The target is deoxynucleotide monophosphate kinase.

Target sequence: MLIAMTGKKRSGKDTVASMIAEETGYERIAFAGTLKGMIKFLLMSSGMSAEEAERRVNGSEAEKEEPLVVLQDKSTRHAMQTLGTEWRDTIGKDLWTDIVKAKVQSTEGVIITDMRFPHEATFVDDHGGVKVRVVRPGTTSTDPHPSEVLMDQIEVDFTIYNHGSMDQLDEAAFRLLQAATRMRGLI

Starting minibinder: MTVREKIVKAAAEQGATPVFAKIGGRDKLLVFAADEDEFVPFDLEDEDLFEALDRFFERRRRRRRRR

Predicted starting complex, target first:
Amino acid sequence: MLIAMTGKKRSGKDTVASMIAEETGYERIAFAGTLKGMIKFLLMSSGMSAEEAERRVNGSEAEKEEPLVVLQDKSTRHAMQTLGTEWRDTIGKDLWTDIVKAKVQSTEGVIITDMRFPHEATFVDDHGGVKVRVVRPGTTSTDPHPSEVLMDQIEVDFTIYNHGSMDQLDEAAFRLLQAATRMRGLI
Amino acid sequence: MTVREKIVKAAAEQGATPVFAKIGGRDKLLVFAADEDEFVPFDLEDEDLFEALDRFFERRRRRRRRR
Repeated sequence: MLIAMTGKKRSGKDTVASMIAEETGYERIAFAGTLKGMIKFLLMSSGMSAEEAERRVNGSEAEKEEPLVVLQDKSTRHAMQTLGTEWRDTIGKDLWTDIVKAKVQSTEGVIITDMRFPHEATFVDDHGGVKVRVVRPGTTSTDPHPSEVLMDQIEVDFTIYNHGSMDQLDEAAFRLLQAATRMRGLI
Repeated sequence: MTVREKIVKAAAEQGATPVFAKIGGRDKLLVFAADEDEFVPFDLEDEDLFEALDRFFERRRRRRRRR
């Protein structure tokens, strides 16, 4: 079964993905995984530690926005945005999704951890995937940000709420998996 | 607090787990009781949703007392 996770930063979506992976043995992959690896490799080639490269790519907003000499005073966020967008324009619109497609077709059970854009949701639909949103109430600004507006537009099959209790979140993840397994022919 | 957040809180107080689903284009609430592997579906757009939930939780309390 293909499962795709979406949710705002700090919603707990990665925690839910881990809980599902532990229960099922499904492989976790990310639409942006290869692209982020390419940026981390570039940073490490300049002498940056793997730990710092990880923070620059996957860390806080401030860590991703800080200008870096190795990136000609651009940030890793800028580098990831331009690499992702411009290589789709110059090589092909399916460049990044084809990497995920091959894994989805060759692996029994996959969790995509970073569904963020409507075209990614379309990819998941085209492969019969189950779309899941994790929501953490009271911790996220409601002010529209372009990336948040696009993410909020994704129609999902299931939503679970994270109120901060790990036990409740684990139970919700387990029950989501039961519902998705029972109903994947109906969604 | 939103309607969905109220539902999550109420379900937690009853030892139940809600899962929100979209089935056939309609928003559904799937309620799992703590000791069961099955869920009871509710229509989130039903004007009588909270009455239906109250009846569901009341029936469960009665069953536990009889045991």

All structures and binding changes described here come from computer predictions, with nothing measured in the lab.

The first variant carries Val19Tyr. In the starting design, our initial template, Val19 sits on the binder's first strand against the target's Phe158, Arg175 and Leu176. If this edit were made, binding would probably be severely compromised. The binder no longer has a credible position on the target. Valine is compact and suits a strand, and a tyrosine ring likely cannot fit among these three side chains.

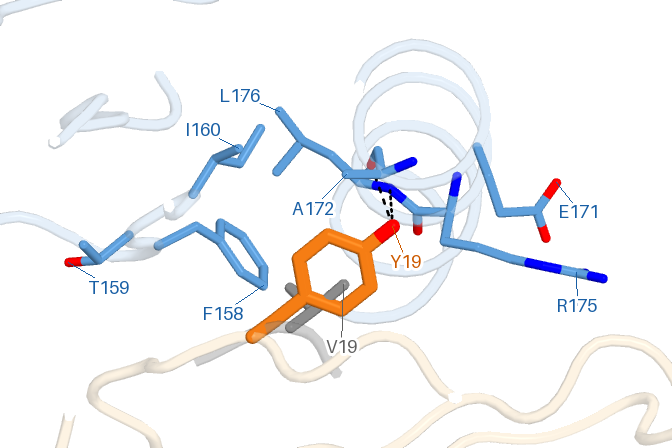
Val19Tyr near the target's Phe158, Arg175 and Leu176, with the old side chain in gray, the new one in orange and target residues in blue. Each close-up shows one of several predicted models, with close polar atoms joined by dashes; the text counts only contacts that most of the models share.

Phe32Trp enlarges a ring on the binder's second strand that rests against the target's Arg175. The predicted effect is a wash, and the template stays. Trp32 finds no lasting partner and the binder shifts, gaining contacts with the target's Tyr161, His163 and Gln168 while losing others with Pro137, His163 and Glu171. These gains and losses may simply cancel.

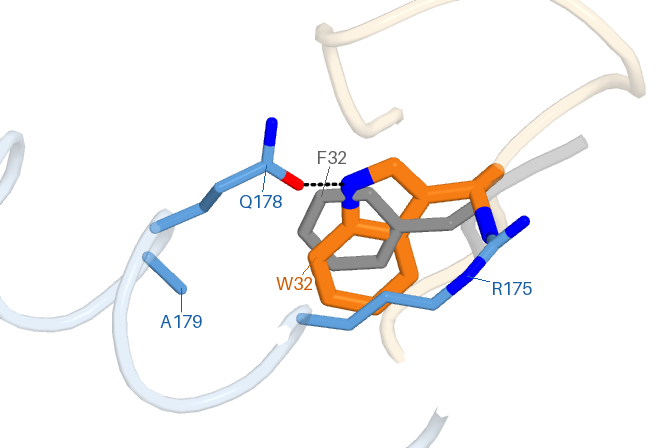
Phe32Trp beside the target's Arg175, Gln178 and Ala179.

Arg4Asn and Val8Ala come together on the binder's first helix, where Arg4 lies against the target's Tyr161 and Val8 against both Tyr161 and His163. As a result of the pair, predicted affinity falls. Asn4 only grazes Tyr161, Ala8 loses His163, and elsewhere the binder's Phe39 leaves the target's Met183. Shortening two neighboring side chains probably thins the packing, though this variant cannot apportion the blame.

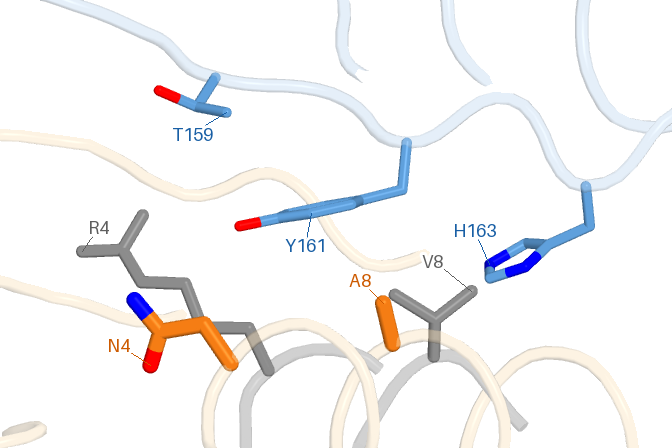
Arg4Asn and Val8Ala near the target's Thr159, Tyr161 and His163.

Val3Gln is paired with Val8Ala on the same helix. Val3 has no regular partner on the target, while Val8 spans the target's Tyr161 and His163. With these edits, binding would probably be weakened. Gln3 stays out of the interface, and Ala8 again reaches only Tyr161. The missing His163 contact is the visible suspect, although an indirect effect of Gln3 remains possible.

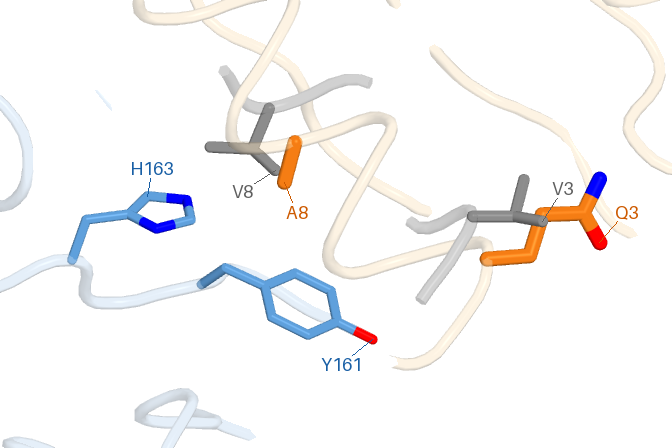
Val8Ala and Val3Gln, shown with the target's Tyr161 and His163.

Asp37Tyr changes a binder loop residue that brushes the target's Arg175 and Gln178. The outcome is a probable impairment. Tyr37 hydrogen-bonds to Gln178 through its backbone, but the binder's Glu5 loses the target's Pro137. Removing a negative charge near an arginine may cost more than the new bond returns.

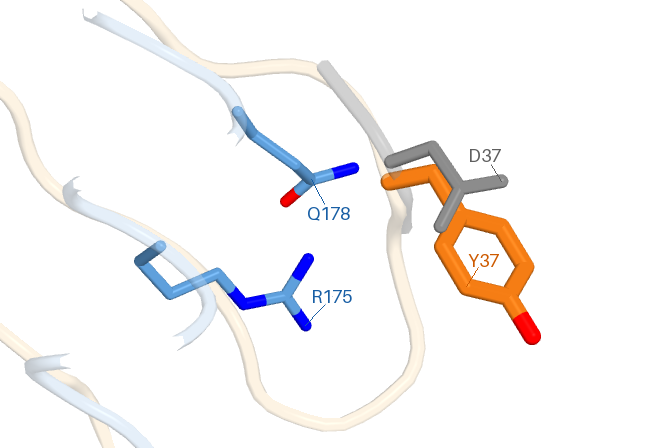
Asp37Tyr beside the target's Arg175 and Gln178.

The next variant combines Ala12Val and Phe32Met. Ala12, on the binder's first helix, just reaches the target's Gln168, and Phe32 leans on its Arg175. As a result, much of the predicted affinity is lost, and no reliable complex emerges. Valine is less comfortable in a helix than alanine, and methionine lacks a flat face to lay against arginine. Either could contribute.

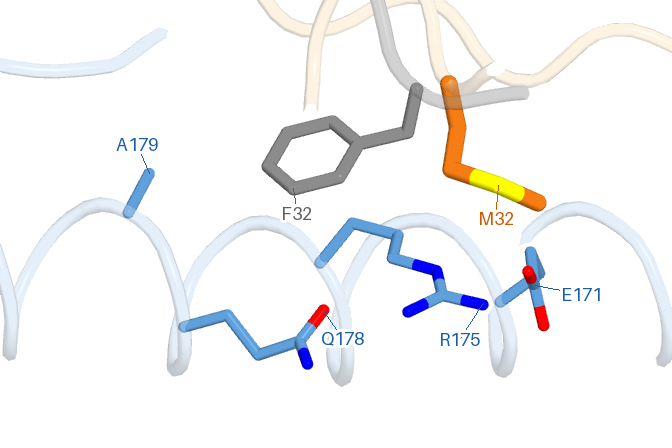
Phe32Met among the target's Glu171, Arg175, Gln178 and Ala179.

Ala21His is tried with Phe32Met. Ala21, on the binder's first strand, sets its methyl group against the target's Phe158, while Phe32 meets Arg175. If both edits were made, binding would probably suffer badly. The binder cannot be placed with any certainty. Histidine may crowd Phe158, but Phe32Met is common to this variant and the previous one, so the cause is unresolved.

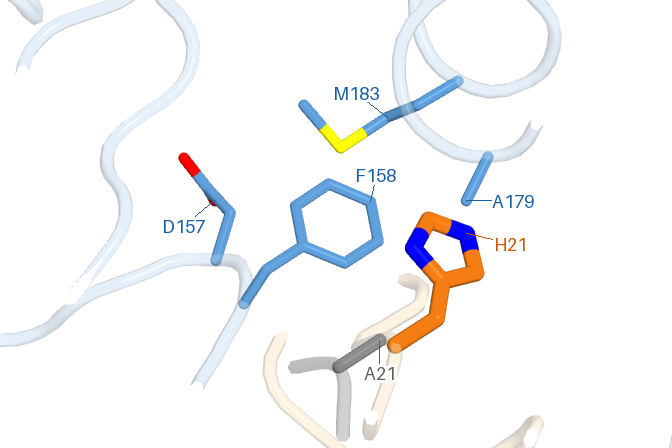
Ala21His near the target's Asp157, Phe158, Ala179 and Met183.

Ala21Leu alters that same contact with the target's Phe158, this time on its own. The prediction is a severe impairment, again without a dependable binding arrangement. Leucine is nonpolar like alanine, so size is the likely problem. The binder's neighboring Phe20 and Lys22 form backbone hydrogen bonds with the target's Thr159 and Asp157, and a bulky side chain between them could pry the paired strands apart.

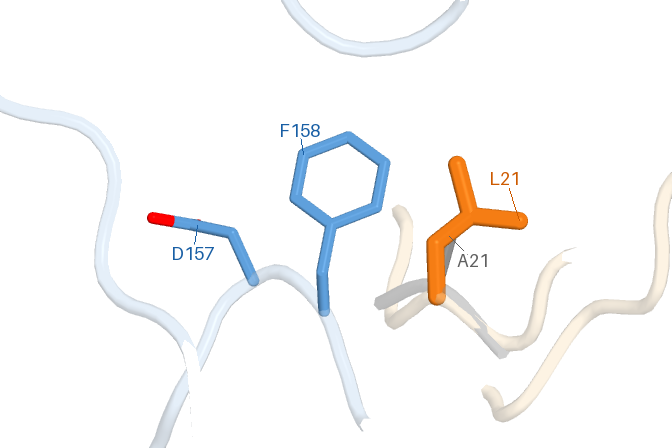
Ala21Leu against the target's Asp157 and Phe158.

Arg4Asn now appears alone, replacing the helix arginine that lies along the target's Tyr161. As a result, predicted affinity is gained, and this variant becomes the template. Asn4 keeps the packing and adds a hydrogen bond to Tyr161, plausibly because a short amide is easier to hold in place than a long, flexible arginine. This also points to Val8Ala as the liability in their earlier pairing. An edit that helps can be hidden by its companion.

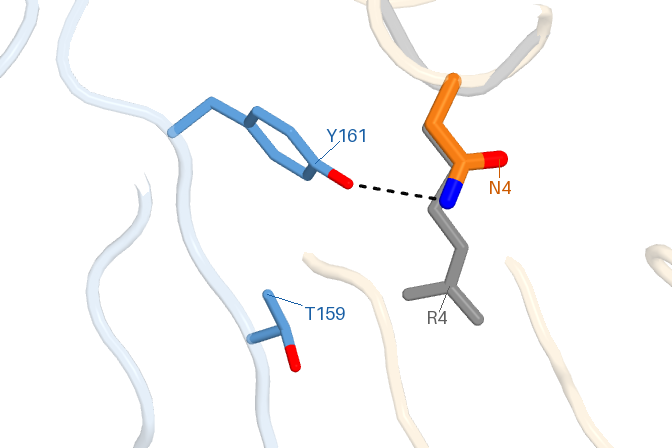
Arg4Asn beside the target's Thr159 and Tyr161.

Lys9Glu reverses a charge on the binder's first helix, at a residue in glancing contact with the target's His163. If it were made, binding would probably be compromised. Glu9 does not engage the target. Elsewhere, the binder's Glu5 picks up the target's Tyr161, and Val19 lets go of Ile160. These small changes offer no clear explanation.

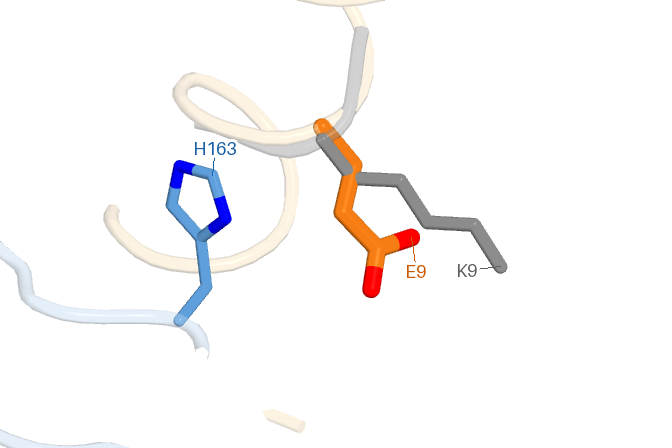
Lys9Glu near the target's His163.

Ala12Asp puts a carboxylate where the binder's alanine only skims the target's Gln168. This is a probable improvement, and the edit joins Arg4Asn in the template. Asp12 forms a hydrogen bond with Gln168. Glutamine's amide can donate a bond to a carboxylate, so the gain likely comes from turning a marginal contact into a specific polar one.

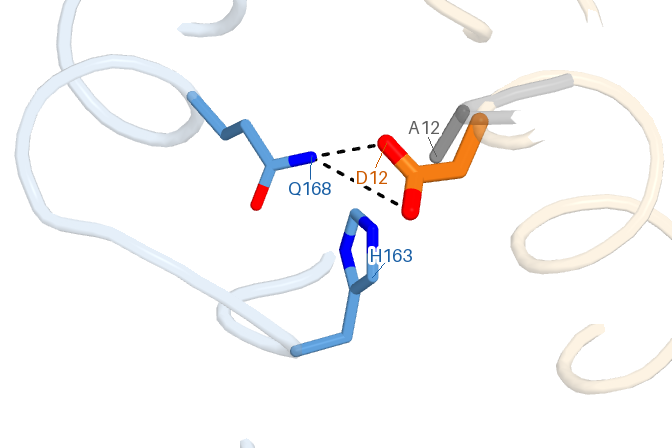
Ala12Asp with the target's His163 and Gln168.

Val8Ala is next combined with Ala52Gln. Val8 still bridges the target's Tyr161 and His163, whereas Ala52, on the binder's second helix, has no consistent contact with the target. As a result of these edits, affinity is expected to drop. Gln52 remains uninvolved, and Ala8 loses His163. The binder's Asn4 gives up its hydrogen bond to Tyr161, and Asp12 moves its bond from Gln168 to His163. Val8 may therefore act as a spacer that keeps both polar neighbors aligned.

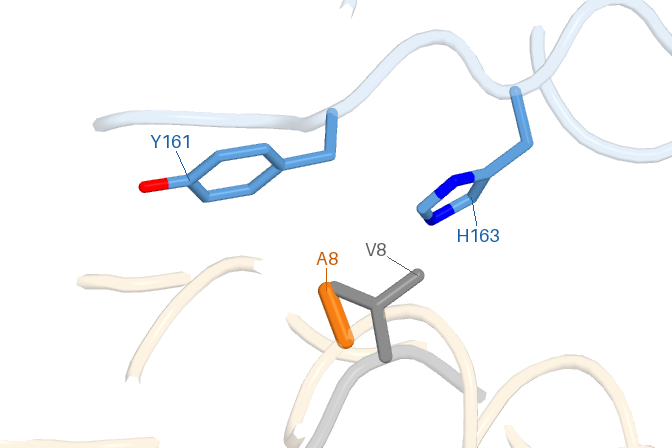
Val8Ala between the target's Tyr161 and His163.

Another variant joins Val8Ala, at the same Tyr161 and His163 contact, to Leu44Ala, in a binder loop that does not regularly meet the target. With this pair, binding would probably be greatly weakened. Ala8 again loses His163 and Asp12 switches partners as before, but now Asn4 loses its packing against Tyr161 as well as its hydrogen bond. Ala44 makes no target contact, so it might add to the damage by loosening the binder's own fold.

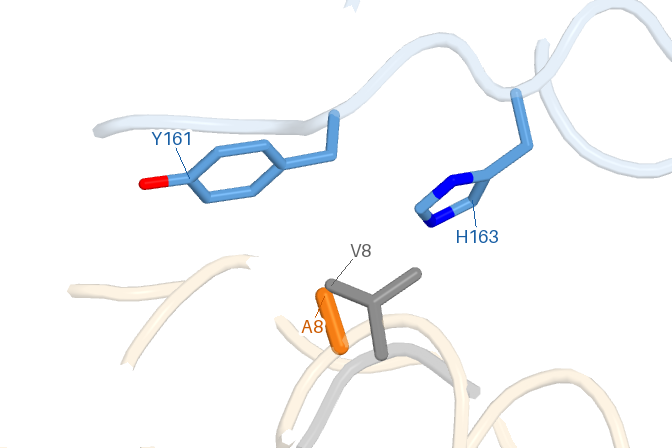
Val8Ala with the target's Tyr161 and His163.

Ile23Tyr and Glu36Gln arrive together. Ile23, on the binder's first strand, touches the target's Met183, and the loop residue Glu36 hydrogen-bonds through its backbone to Arg175. The pair is a probable impairment. Both interactions survive, so the contacts do not account for the result. Extra bulk at position 23 or the loss of negative charge near Arg175 might be responsible.

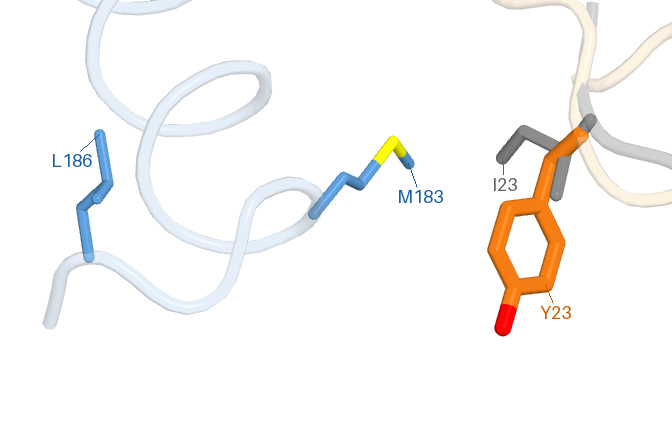
Ile23Tyr near the target's Met183 and Leu186.

Phe32Trp returns, accompanied by Phe39Pro. In the template, Phe32 rests on the target's Arg175, and the loop residue Phe39 on its Met183. As a result of the two edits, predicted affinity rises, and both enter the template. Trp32 lies against Arg175 and Gln178 and hydrogen-bonds to Gln178, while Pro39 only grazes Arg182. The backbone of the binder's Asp37 trades a bond to Arg182 for one to Gln178, Val19 loses Leu176, and Ile23 loses Met183.

Tryptophan offers both a broad ring and a hydrogen-bond donor, and proline may reshape the loop so that these can be used. Yet Phe32Trp alone made little difference in the starting design, and the template has changed since then, so neither edit can take sole credit.

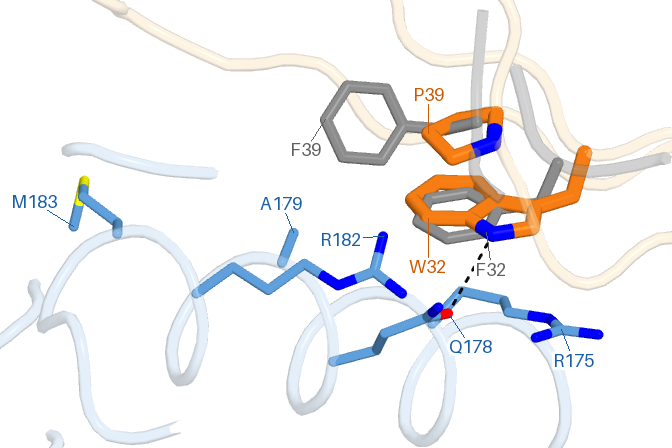
Phe32Trp and Phe39Pro with the target's Arg175, Gln178, Ala179, Arg182 and Met183.

Lys9Leu and Lys22Leu replace two binder lysines with nonpolar residues. Lys9 now has no persistent target contact, while Lys22 pairs backbone to backbone with the target's Asp157. If these edits were made, binding would probably be severely compromised. No trustworthy placement remains. Leucine could make the same backbone bond, so the loss may involve charge: Lys22 lies near the target's acidic Asp157 and Glu155, and forms a salt bridge with the latter in the starting design. Lys9Leu may also contribute.

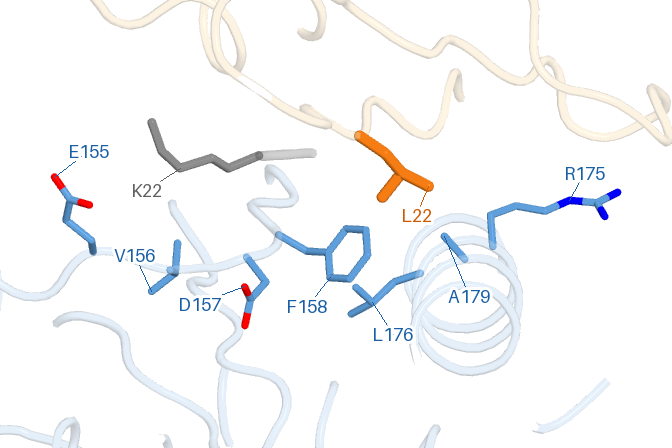
Lys22Leu, laid onto the template's pose, near the target's Glu155, Asp157 and Phe158.

Val8Tyr puts a large ring in place of the binder valine that touches the target's Tyr161 and His163. The outcome is a probable impairment, and the template stays. Tyr8 keeps both partners and also reaches the target's Pro137, but the binder's Glu5 loses Pro137 and Val19 loses Arg175. The ring seems to gain its contact at the expense of others. Taken with the alanine variants, this suggests that a medium-sized side chain fits best.

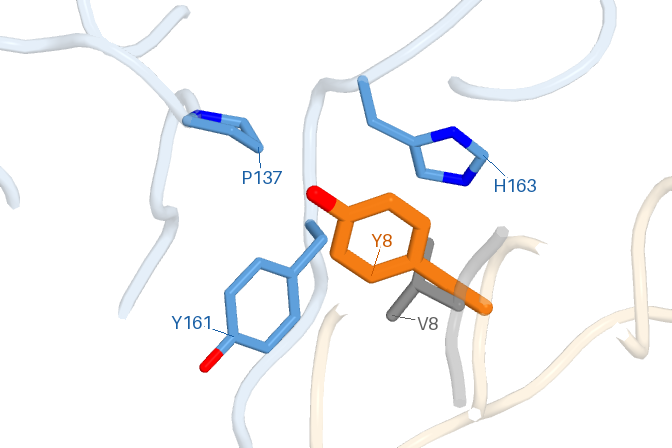
Val8Tyr among the target's Pro137, Tyr161 and His163.

The best design overall carries Arg4Asn, Ala12Asp, Phe32Trp and Phe39Pro. Its interface is modelled with confidence, and it is predicted to bind far better than the starting design.

Final sequence: MTVNEKIVKAADEQGATPVFAKIGGRDKLLVWAADEDEPVPFDLEDEDLFEALDRFFERRRRRRRRR

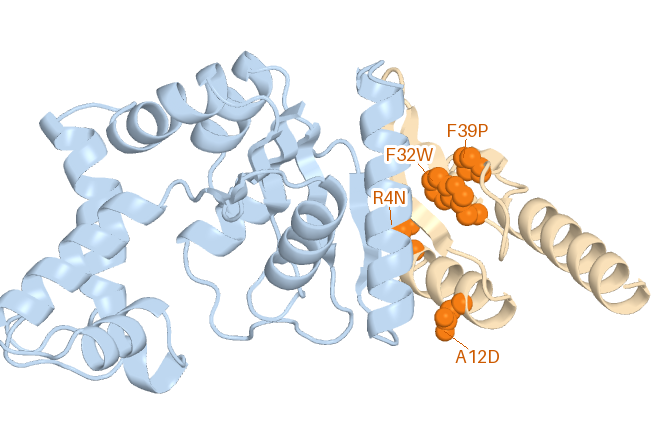
The whole final complex, with the target in pale blue, the binder in pale orange and the side chains that differ from the start as orange spheres.

For this target, the predictions favor a closely paired strand at the center of the interface. The binder's Phe20 and Lys22 supply backbone hydrogen bonds to the target's Thr159 and Asp157, and Thr17 rests against its Glu171, Ala172 and Arg175. Binder positions 19 and 21, facing the target's Phe158, appear to need compact nonpolar side chains such as valine and alanine.

On the binder's first helix, the favored arrangement is a medium nonpolar residue between two short polar ones. Val8 covers the target's Tyr161 and His163, while Asn4 and Asp12 hydrogen-bond to Tyr161 and Gln168. On the second strand, Trp32 is favored in company with Pro39, meeting the target's Arg175 and Gln178. The acidic loop between them complements the target's arginines, with Glu36 bonding to Arg175 through its backbone and Asp37 and Glu38 forming salt bridges to Arg175 and Arg182.

The predictions argue most strongly against added bulk at binder positions 19 and 21, and also disfavor a large ring at 8 and swapping the acid at 37 for tyrosine or the lysine at 9 for glutamate. Alanine at 8, methionine at 32 and leucine at 22 also look best avoided, though each is seen only alongside another edit.